The binder covers a patch on a chalcone isomerase domain-containing protein from Chryseobacterium, where loops, strands and helices present a hydrophobic group of proline, phenylalanine and leucine alongside polar and charged side chains. Every statement about binding here is inferred from computed structures, and neither structures nor outcomes are measured.

Target sequence: MKNVFMLALIFCASFCFAQKEDLKKTIKEESIGGSLDFTKTIEEKYSSAPFIRFGDILYNKKDFAILFWGAKVKHLGIESLDEAIKLWEEIHKKKLTKSENKALKTGFETKFE

Starting antibody Fv: VH: EVQLLESGGDLIQPGGSLRLSCAASGVTFNLGAMSWVRQAPGKGLEWVSIIYSRGRTYYADSVKGRFTISRDNSKNTLYLQMHSLRAEDTAVYYCARETHYTPMDVWGKGTTVTVSS VL: DIVMTQSPSFLSASVGDRVTITCRASQGVDDFLAWYQQKPGKAPKLLIQAADYLLSGVPSRFSGSGSGTEFTLTISSLQPEDFATYYCQQMESIPYTFGQGTKVEIK

Co-folded model of the target and the binder:
Amino acid sequence: MKNVFMLALIFCASFCFAQKEDLKKTIKEESIGGSLDFTKTIEEKYSSAPFIRFGDILYNKKDFAILFWGAKVKHLGIESLDEAIKLWEEIHKKKLTKSENKALKTGFETKFE
Amino acid sequence: EVQLLESGGDLIQPGGSLRLSCAASGVTFNLGAMSWVRQAPGKGLEWVSIIYSRGRTYYADSVKGRFTISRDNSKNTLYLQMHSLRAEDTAVYYCARETHYTPMDVWGKGTTVTVSS
Amino acid sequence: DIVMTQSPSFLSASVGDRVTITCRASQGVDDFLAWYQQKPGKAPKLLIQAADYLLSGVPSRFSGSGSGTEFTLTISSLQPEDFATYYCQQMESIPYTFGQGTKVEIK
């Protein structure tokens, strides 16, 4: 029975590593048109104003959707802002603008409870 | 609706001081950001200063160190304290405010400052 | 400071004409761009915010477009009350600079 226990231990370590890779894959799959794409919800909820206020800052709707994405990926377990930035830019195949970067940073650093 | 009325504009000598006021009234009492914008005779619009609802302030470089923006929420009034006035400060001064998350949506009619010896 | 440059500075047009005014920013301002109308002796009036968001009560003949560094205000069919000076303003970064203005005159 030692071989079964050794296999279970090896499987547990591999499973934990695979869960981190599955997180990034899930985020990539869900960020455009999926459960992590907040664009439509934000546009519909805030259709009667040009901007959305968060703290002292006014965000356009596109940027506010990015703010929510940043908060959500932090909650899901992305460990650093640099990782979130790289992941967002990979998903959207573009560099963040100055205002988009500010929104992502704000969302990632804000605790939503 | 929100209405703004500026006052305190005057003829003053260079080096002098003035305080402009902007009284806000109306049905909507949202405490959004408030700004001063000026327009010299025959010239375009120049942004002067902003104060956010939590009290953070910013100034154009042309007035930094000489002008102070402030607000008194109990009087629903915006102020611009001006010191060391120069001829180039001669302008109509407008106040403007955010309403319904729309920056500079509502404007006052302006008050005229003339700096001349 | 982000410099906002409007084109043209003067425009002569007739009632019914389609009028196009452009605004160019020296740096990217995303869609943090406003358009104002000002008549002589009056305060500016906000027409458009966020590049293309038409304010309530502004006639639908006014429209805005653009993002980044290039923006356009369009009046689809010019009316007598539209003869005025038009300003763009960026609000991406302080100072919130205005363009130099475009005066629209009767031909």

Numbering is sequential along each chain. Binder residues carry VH or VL, and residues without a chain label belong to the target. Each round makes replacements in the parent, the best design so far.

Problem 1. VH Gly32 and VH Ala33, in CDR-H1, only graze target Arg53. What does VH G32A + VH A33L do?

Solution. It ranks far lower, and the starting design remains the parent. No reliable complex is predicted, so there are no new contacts to interpret. This loop may lack room for the added bulk.

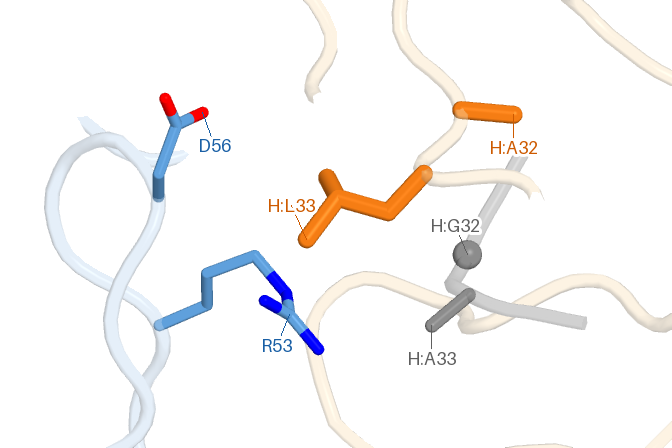
VH G32A + VH A33L near Arg53 and Asp56, with old side chains in gray, new ones in orange and target residues in blue. In every panel, a dashed line is a polar contact in that particular model; the text goes by what most predictions agree on, which may be fewer bonds.

Problem 2. VH Glu98 in CDR-H3 forms a salt bridge with Arg53 and rests against Leu58, while VL Glu92 in CDR-L3 pairs with Lys98. How does VH E98D + VL E92L fare?

Solution. Computed binding goes down sharply, with no dependable binding arrangement, and the parent stays. Shortening one acid and removing the other could compromise both salt bridges, though their shares cannot be separated.

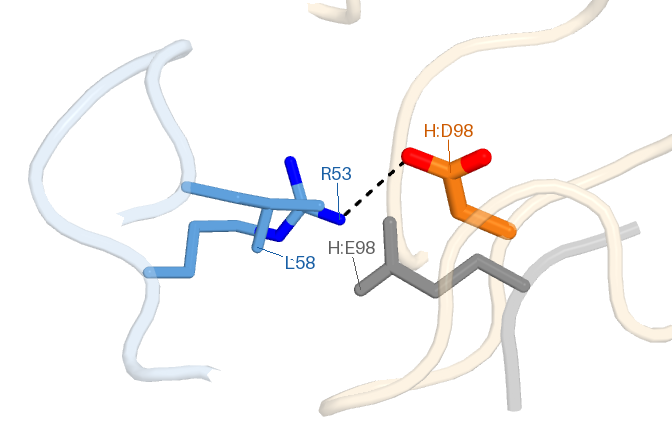
VH E98D beside target Arg53 and Leu58.

Problem 3. VH Ser53 in CDR-H2 brushes Asp56, and VL Ser93 in CDR-L3 just reaches Lys98. What follows from VH S53A + VL S93E?

Solution. Predicted binding is improved, and both replacements enter the parent. VH Ala53 remains marginal, whereas VL Glu93 forms a salt bridge with Lys98. A longer, negatively charged side chain meeting the lysine is the likelier source of the gain.

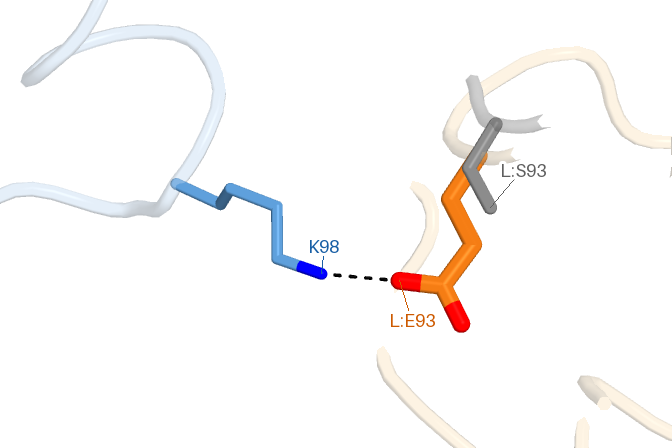
VL S93E beside target Lys98.

Problem 4. VH Arg54 in CDR-H2 lies against Asp56, and VH Glu98 still engages Arg53 and Leu58. Where does VH R54H + VH E98W rank?

Solution. It ranks lower and is dropped. VH His54 hardly meets Asp56, and VH Trp98 only skims Arg53. The backbone of VH Thr99 gains a hydrogen bond to Arg53, but this probably cannot repay the lost salt bridge and the packing lost on Ala49, Pro50 and Arg53.

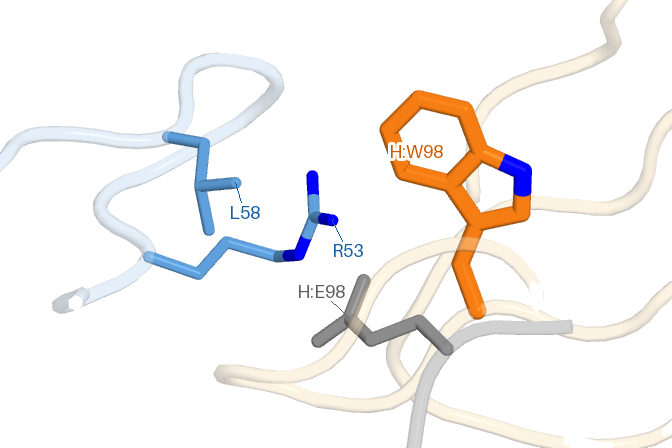
VH E98W with target Arg53 and Leu58.

Problem 5. VH Arg54 contacts Asp56, while VL Asp31 in CDR-L1 touches and hydrogen-bonds to Asn60. What is the effect of VH R54S + VL D31N?

Solution. The pair is predicted to strengthen binding and is carried forward. VH Ser54 hydrogen-bonds to Asp56 through both its backbone and its hydroxyl, suggesting that a small donor fits well here. VL Asn31 preserves the Asn60 contacts while removing a negative charge, which may also help.

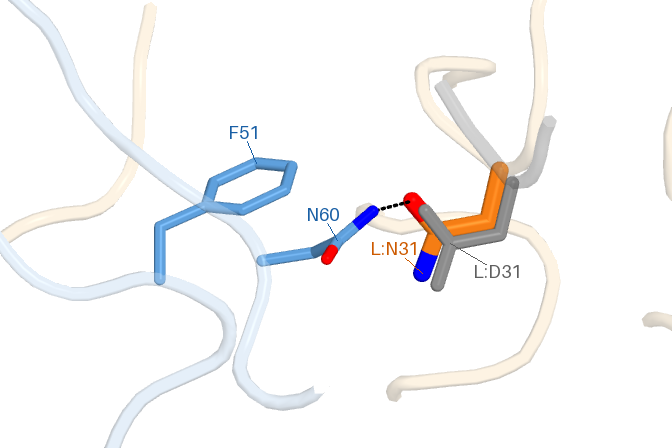
VL D31N near target Phe51 and Asn60.

Problem 6. VH Leu31 in CDR-H1 grazes Arg53, and VH Tyr52 in CDR-H2 leans on Asp56. What happens with VH L31F + VH Y52L?

Solution. Predicted binding is essentially unchanged, so the parent is kept. VH Phe31 finds no lasting contact, and VH Leu52 takes over the packing against Asp56. That contact apparently does not require an aromatic ring.

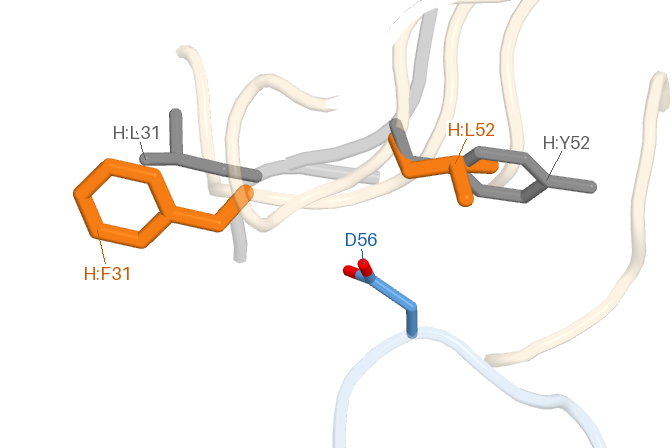
VH L31F + VH Y52L with target Asp56.

Problem 7. VH Asn30 in CDR-H1 scarcely reaches Arg53, while VL Phe32 in CDR-L1 sits against Phe51, Asn60 and Ser99. How does VH N30Y + VL F32L compare with the parent?

Solution. It ranks far lower and is discarded. VH Tyr30 gains a hydrogen bond to Arg53, but VL Leu32 retains only Phe51, and packing on Ser48, Pro50 and Arg53 is lost elsewhere. Leucine seems unable to span the surface that the flat ring covers.

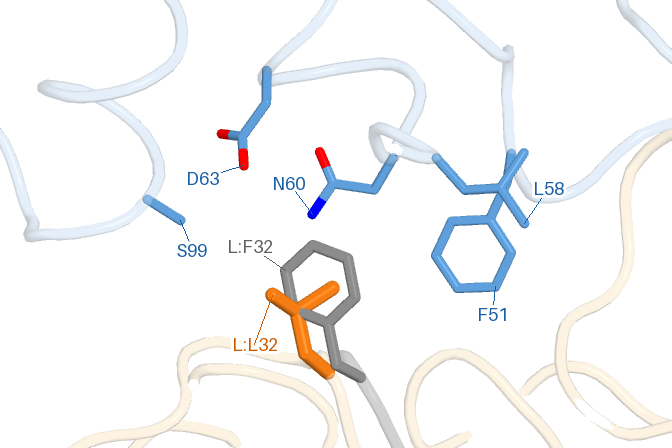
VL F32L among target Phe51, Asn60 and Ser99.

Problem 8. VH Ser54 hydrogen-bonds to Asp56, and VL Phe32 spans Phe51, Asn60 and Ser99. What comes of VH S54H + VL F32W?

Solution. Predicted binding is reduced, and the parent stands. VL Trp32 keeps the ring's contacts, adds Tyr59 and hydrogen-bonds to Asp63 and Ser99. However, VH His54 lacks the serine's side-chain hydrogen bond, and VH Tyr101 leaves Ala49 and Arg53. Those losses may outweigh the gains, but the contacts do not settle which replacement is responsible.

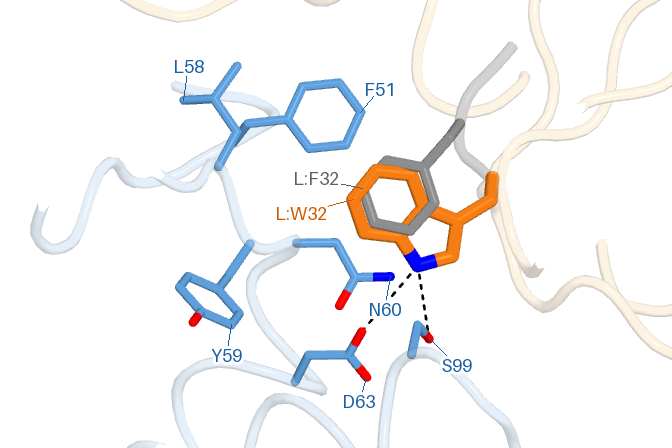
VL F32W among target Phe51, Tyr59, Asn60, Asp63 and Ser99.

Problem 9. VL Tyr53 in CDR-L2 lies along Ser48, Ala49 and Pro50, hydrogen-bonding to the backbone of Ser48 and Ala49. VL Glu92 now only brushes Lys98 and Ser99. What does VL Y53H + VL E92R do?

Solution. Computed binding goes down, and neither replacement is kept. VL His53 holds only Pro50. VL Arg92 stays peripheral, yet the salt bridges from VL Asp30 to Lys62 and VL Glu93 to Lys98 disappear. Histidine is probably too short to reach the loop backbone, and arginine may be unwelcome among lysines.

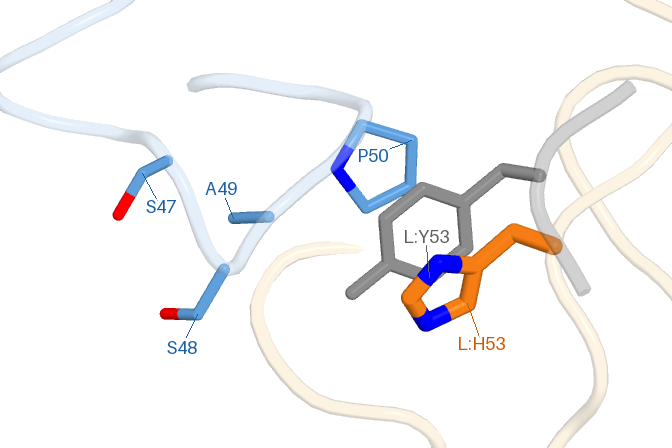
VL Y53H beside target Ser48, Ala49 and Pro50.

Problem 10. VH Tyr52 rests on Asp56, and VL Tyr53 follows the loop from Ser48 to Pro50. How does VH Y52R + VL Y53R fare?

Solution. The pair is predicted to weaken binding and is set aside. VH Arg52 keeps the Asp56 contact and bonds to its backbone. VL Arg53 retains Pro50 and the Ser48 backbone bond, but loses Ala49 and approaches Lys61. Charge repulsion and poorer coverage of the loop are plausible costs.

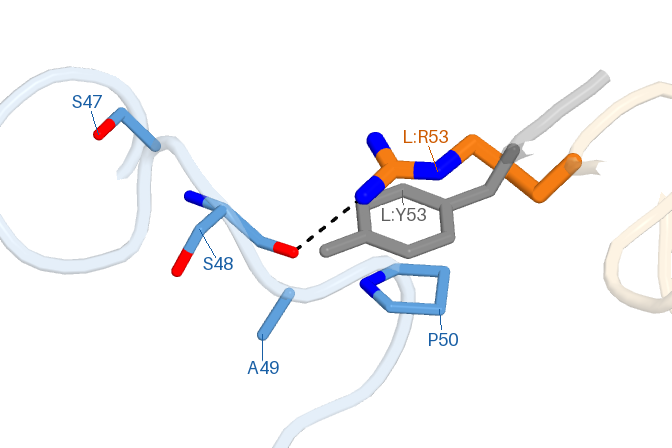
VL Y53R with the target segment from Ser47 to Pro50.

Problem 11. VH Gly32 makes glancing contact with Arg53, while VL Tyr53 covers Ser48, Ala49 and Pro50. Where does VH G32V + VL Y53M rank?

Solution. It ranks lower, leaving the parent in place. VH Val32 has no stable partner, and VL Met53 touches only Pro50. VH His100 gains contacts with Arg53 as VH Tyr101 loses its own. Methionine cannot supply tyrosine's hydrogen bonds, which may account for part of the decline.

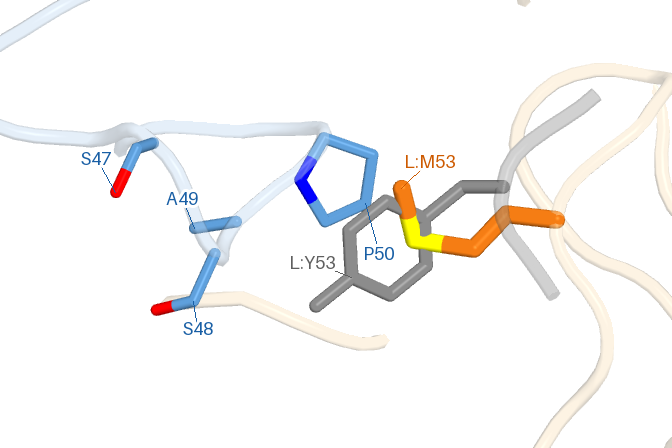
VL Y53M near target Ser48, Ala49 and Pro50.

Problem 12. In CDR-H3, VH Glu98 pairs with Arg53 and touches Leu58, while VH Tyr101 meets Ala49, Arg53 and Leu58. What follows from VH E98D + VH Y101F?

Solution. Computed binding stays about level, and the parent is retained. VH Asp98 loses the salt bridge and only grazes Leu58, while VH Phe101 settles on Ala49 and Pro50. The contacts do not explain this tolerance. It hints that the drop in round 2 owes more to VL E92L or to that combination, although the parents differ.

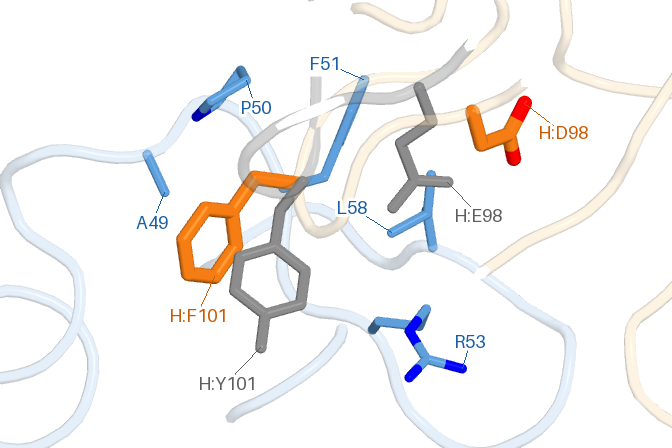
VH E98D + VH Y101F with target Ala49, Pro50, Arg53 and Leu58.

Problem 13. VH Leu31 lightly touches Arg53, and VL Phe32 contacts Phe51, Asn60 and Ser99. What is the effect of VH L31N + VL F32I?

Solution. It is predicted to impair binding severely and is not adopted. The backbone of VH Asn31 bonds to Arg53, but VL Ile32 reaches only Phe51, and contacts with Ala49 and Pro50 fall away elsewhere. The resemblance to round 7 suggests that hydrophobicity without a ring is insufficient at VL position 32.

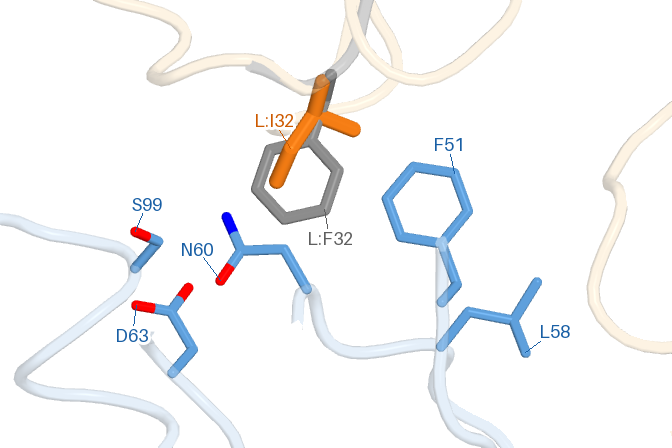
VL F32I among target Phe51, Asn60 and Ser99.

Problem 14. VH Thr102 in CDR-H3 sits against Pro50, and VL Phe32 against Phe51, Asn60 and Ser99. What happens with VH T102S + VL F32Y?

Solution. Computed binding goes up, making this the new parent. VL Tyr32 keeps the ring's contacts, adds Tyr59, and hydrogen-bonds to Asp63 and the Asn60 backbone. VL Glu92 also regains its salt bridge with Lys98. Since VH Ser102 leaves Pro50 and merely brushes Leu58, the tyrosine is the likelier contributor, adding polar bonds without tryptophan's bulk.

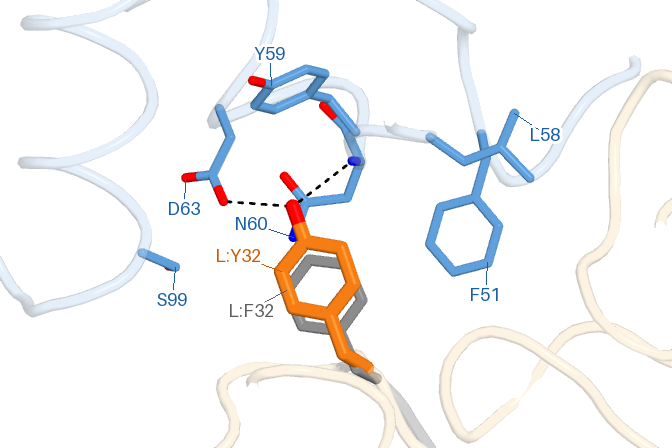
VL F32Y among target Phe51, Tyr59, Asn60, Asp63 and Ser99.

Problem 15. VH Ala33 now has no persistent target contact, and VH His100 in CDR-H3 skims Leu58. How does VH A33P + VH H100Q compare?

Solution. It ranks about the same, so the parent continues. VH Pro33 meets Arg53, and VH Gln100 bonds to the Arg53 backbone through both main chain and side chain. Contacts lost elsewhere with Ile57, Leu58 and Asn60 may cancel these gains.

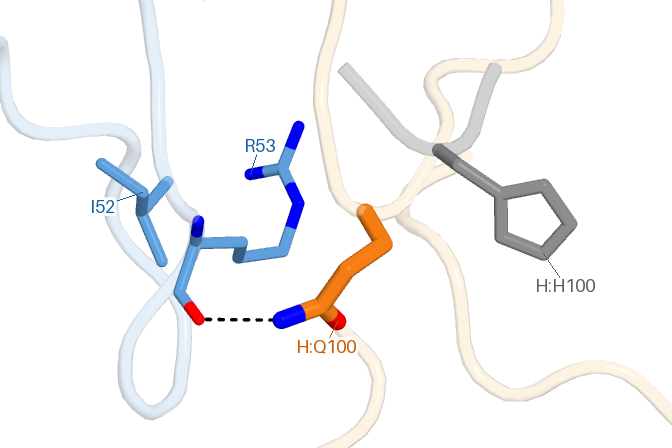
VH H100Q beside target Ile52 and Arg53.

Problem 16. In CDR-H3, VH Thr99 lacks a regular target partner and VH Ser102 just reaches Leu58. What does VH T99Q + VH S102Y do?

Solution. Predicted binding is practically unchanged, and the pair is left out. VH Gln99 still has no partner. VH Tyr102 lies on Pro50, while VH Tyr101 trades Ala49 for Arg53 and Leu58. This loop appears to have several comparable ways to pack.

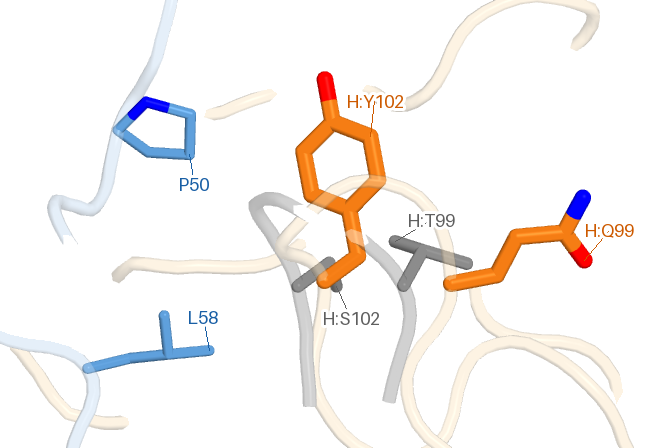
VH T99Q + VH S102Y with target Pro50 and Leu58.

Problem 17. VL Tyr32 touches Phe51, Tyr59, Asn60 and Ser99 and bonds to Asp63 and the Asn60 backbone. VL Tyr53 rests on Pro50 and bonds to the Ser48 backbone. What comes of VL Y32F + VL Y53H?

Solution. Predicted binding is reduced, and the parent stays. VL Phe32 loses Tyr59 and the hydrogen bonds, VL His53 keeps only Pro50, and the salt bridge from VL Glu92 to Lys98 breaks. The tyrosine hydroxyls probably matter, though this round cannot divide the cost between them.

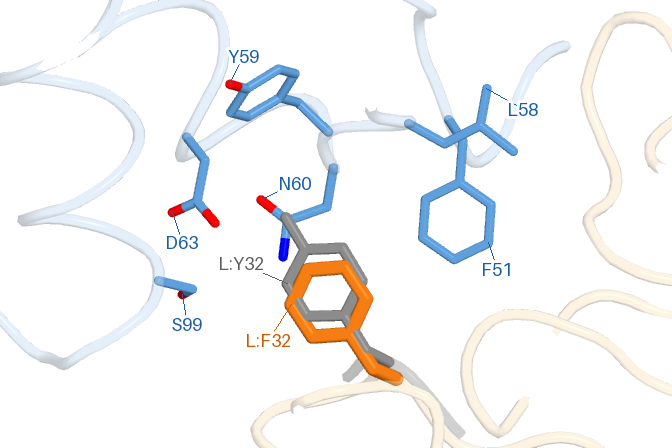
VL Y32F among target Phe51, Tyr59, Asn60, Asp63 and Ser99.

The best design overall comes from round 14 and carries VH S53A + VH R54S + VH T102S + VL D31N + VL F32Y + VL S93E. It ranks far higher than the start, and its interface is predicted with confidence.

Final sequence: VH: EVQLLESGGDLIQPGGSLRLSCAASGVTFNLGAMSWVRQAPGKGLEWVSIIYASGRTYYADSVKGRFTISRDNSKNTLYLQMHSLRAEDTAVYYCARETHYSPMDVWGKGTTVTVSS VL: DIVMTQSPSFLSASVGDRVTITCRASQGVDNYLAWYQQKPGKAPKLLIQAADYLLSGVPSRFSGSGSGTEFTLTISSLQPEDFATYYCQQMEEIPYTFGQGTKVEIK

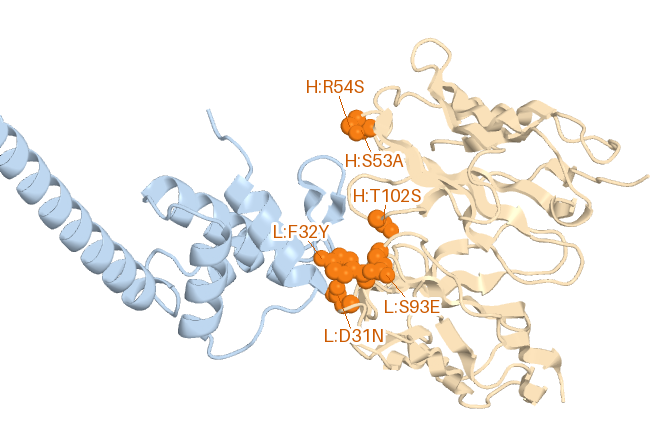
The final complex, with the target in pale blue, the binder in pale orange and side chains that differ from the start as orange spheres.

The predictions favor tyrosine at VL position 32, where the ring spans Phe51, Tyr59, Asn60 and Ser99 and the hydroxyl can reach Asp63 and the Asn60 backbone. They also favor tyrosine at VL position 53, covering Pro50 while bonding to the Ser48 backbone. Because replacements come in pairs, these preferences rest on recurring patterns and are not isolated effects.

Around those rings, the favored design matches the target's charges. VL Glu92 and VL Glu93 pair with Lys98, the former also with Lys102, while VL Asp30 meets Lys62. Asp56 takes hydrogen bonds from the small VH Ser54 and a salt bridge from VH Arg56, and the neutral VL Asn31 bonds to Asn60. VH Pro103, which is never varied, covers hydrophobic Phe51 and Leu58. An acid at VH position 98 appears suitable even without its bridge to Arg53, and VH positions 99 to 102 tolerate the replacements tried.

The predictions argue against leucine, isoleucine and, less clearly, tryptophan at VL position 32, and against histidine, arginine or methionine at VL position 53. Designs also rank lower when they give up the acid at VL position 92, enlarge VH Gly32, or carry VH Leu33, VH His54 or VH Trp98. Extra contacts with Arg53 bring no clear predicted benefit, so the better prospect is to preserve these VL tyrosines and the acids facing the target's lysines.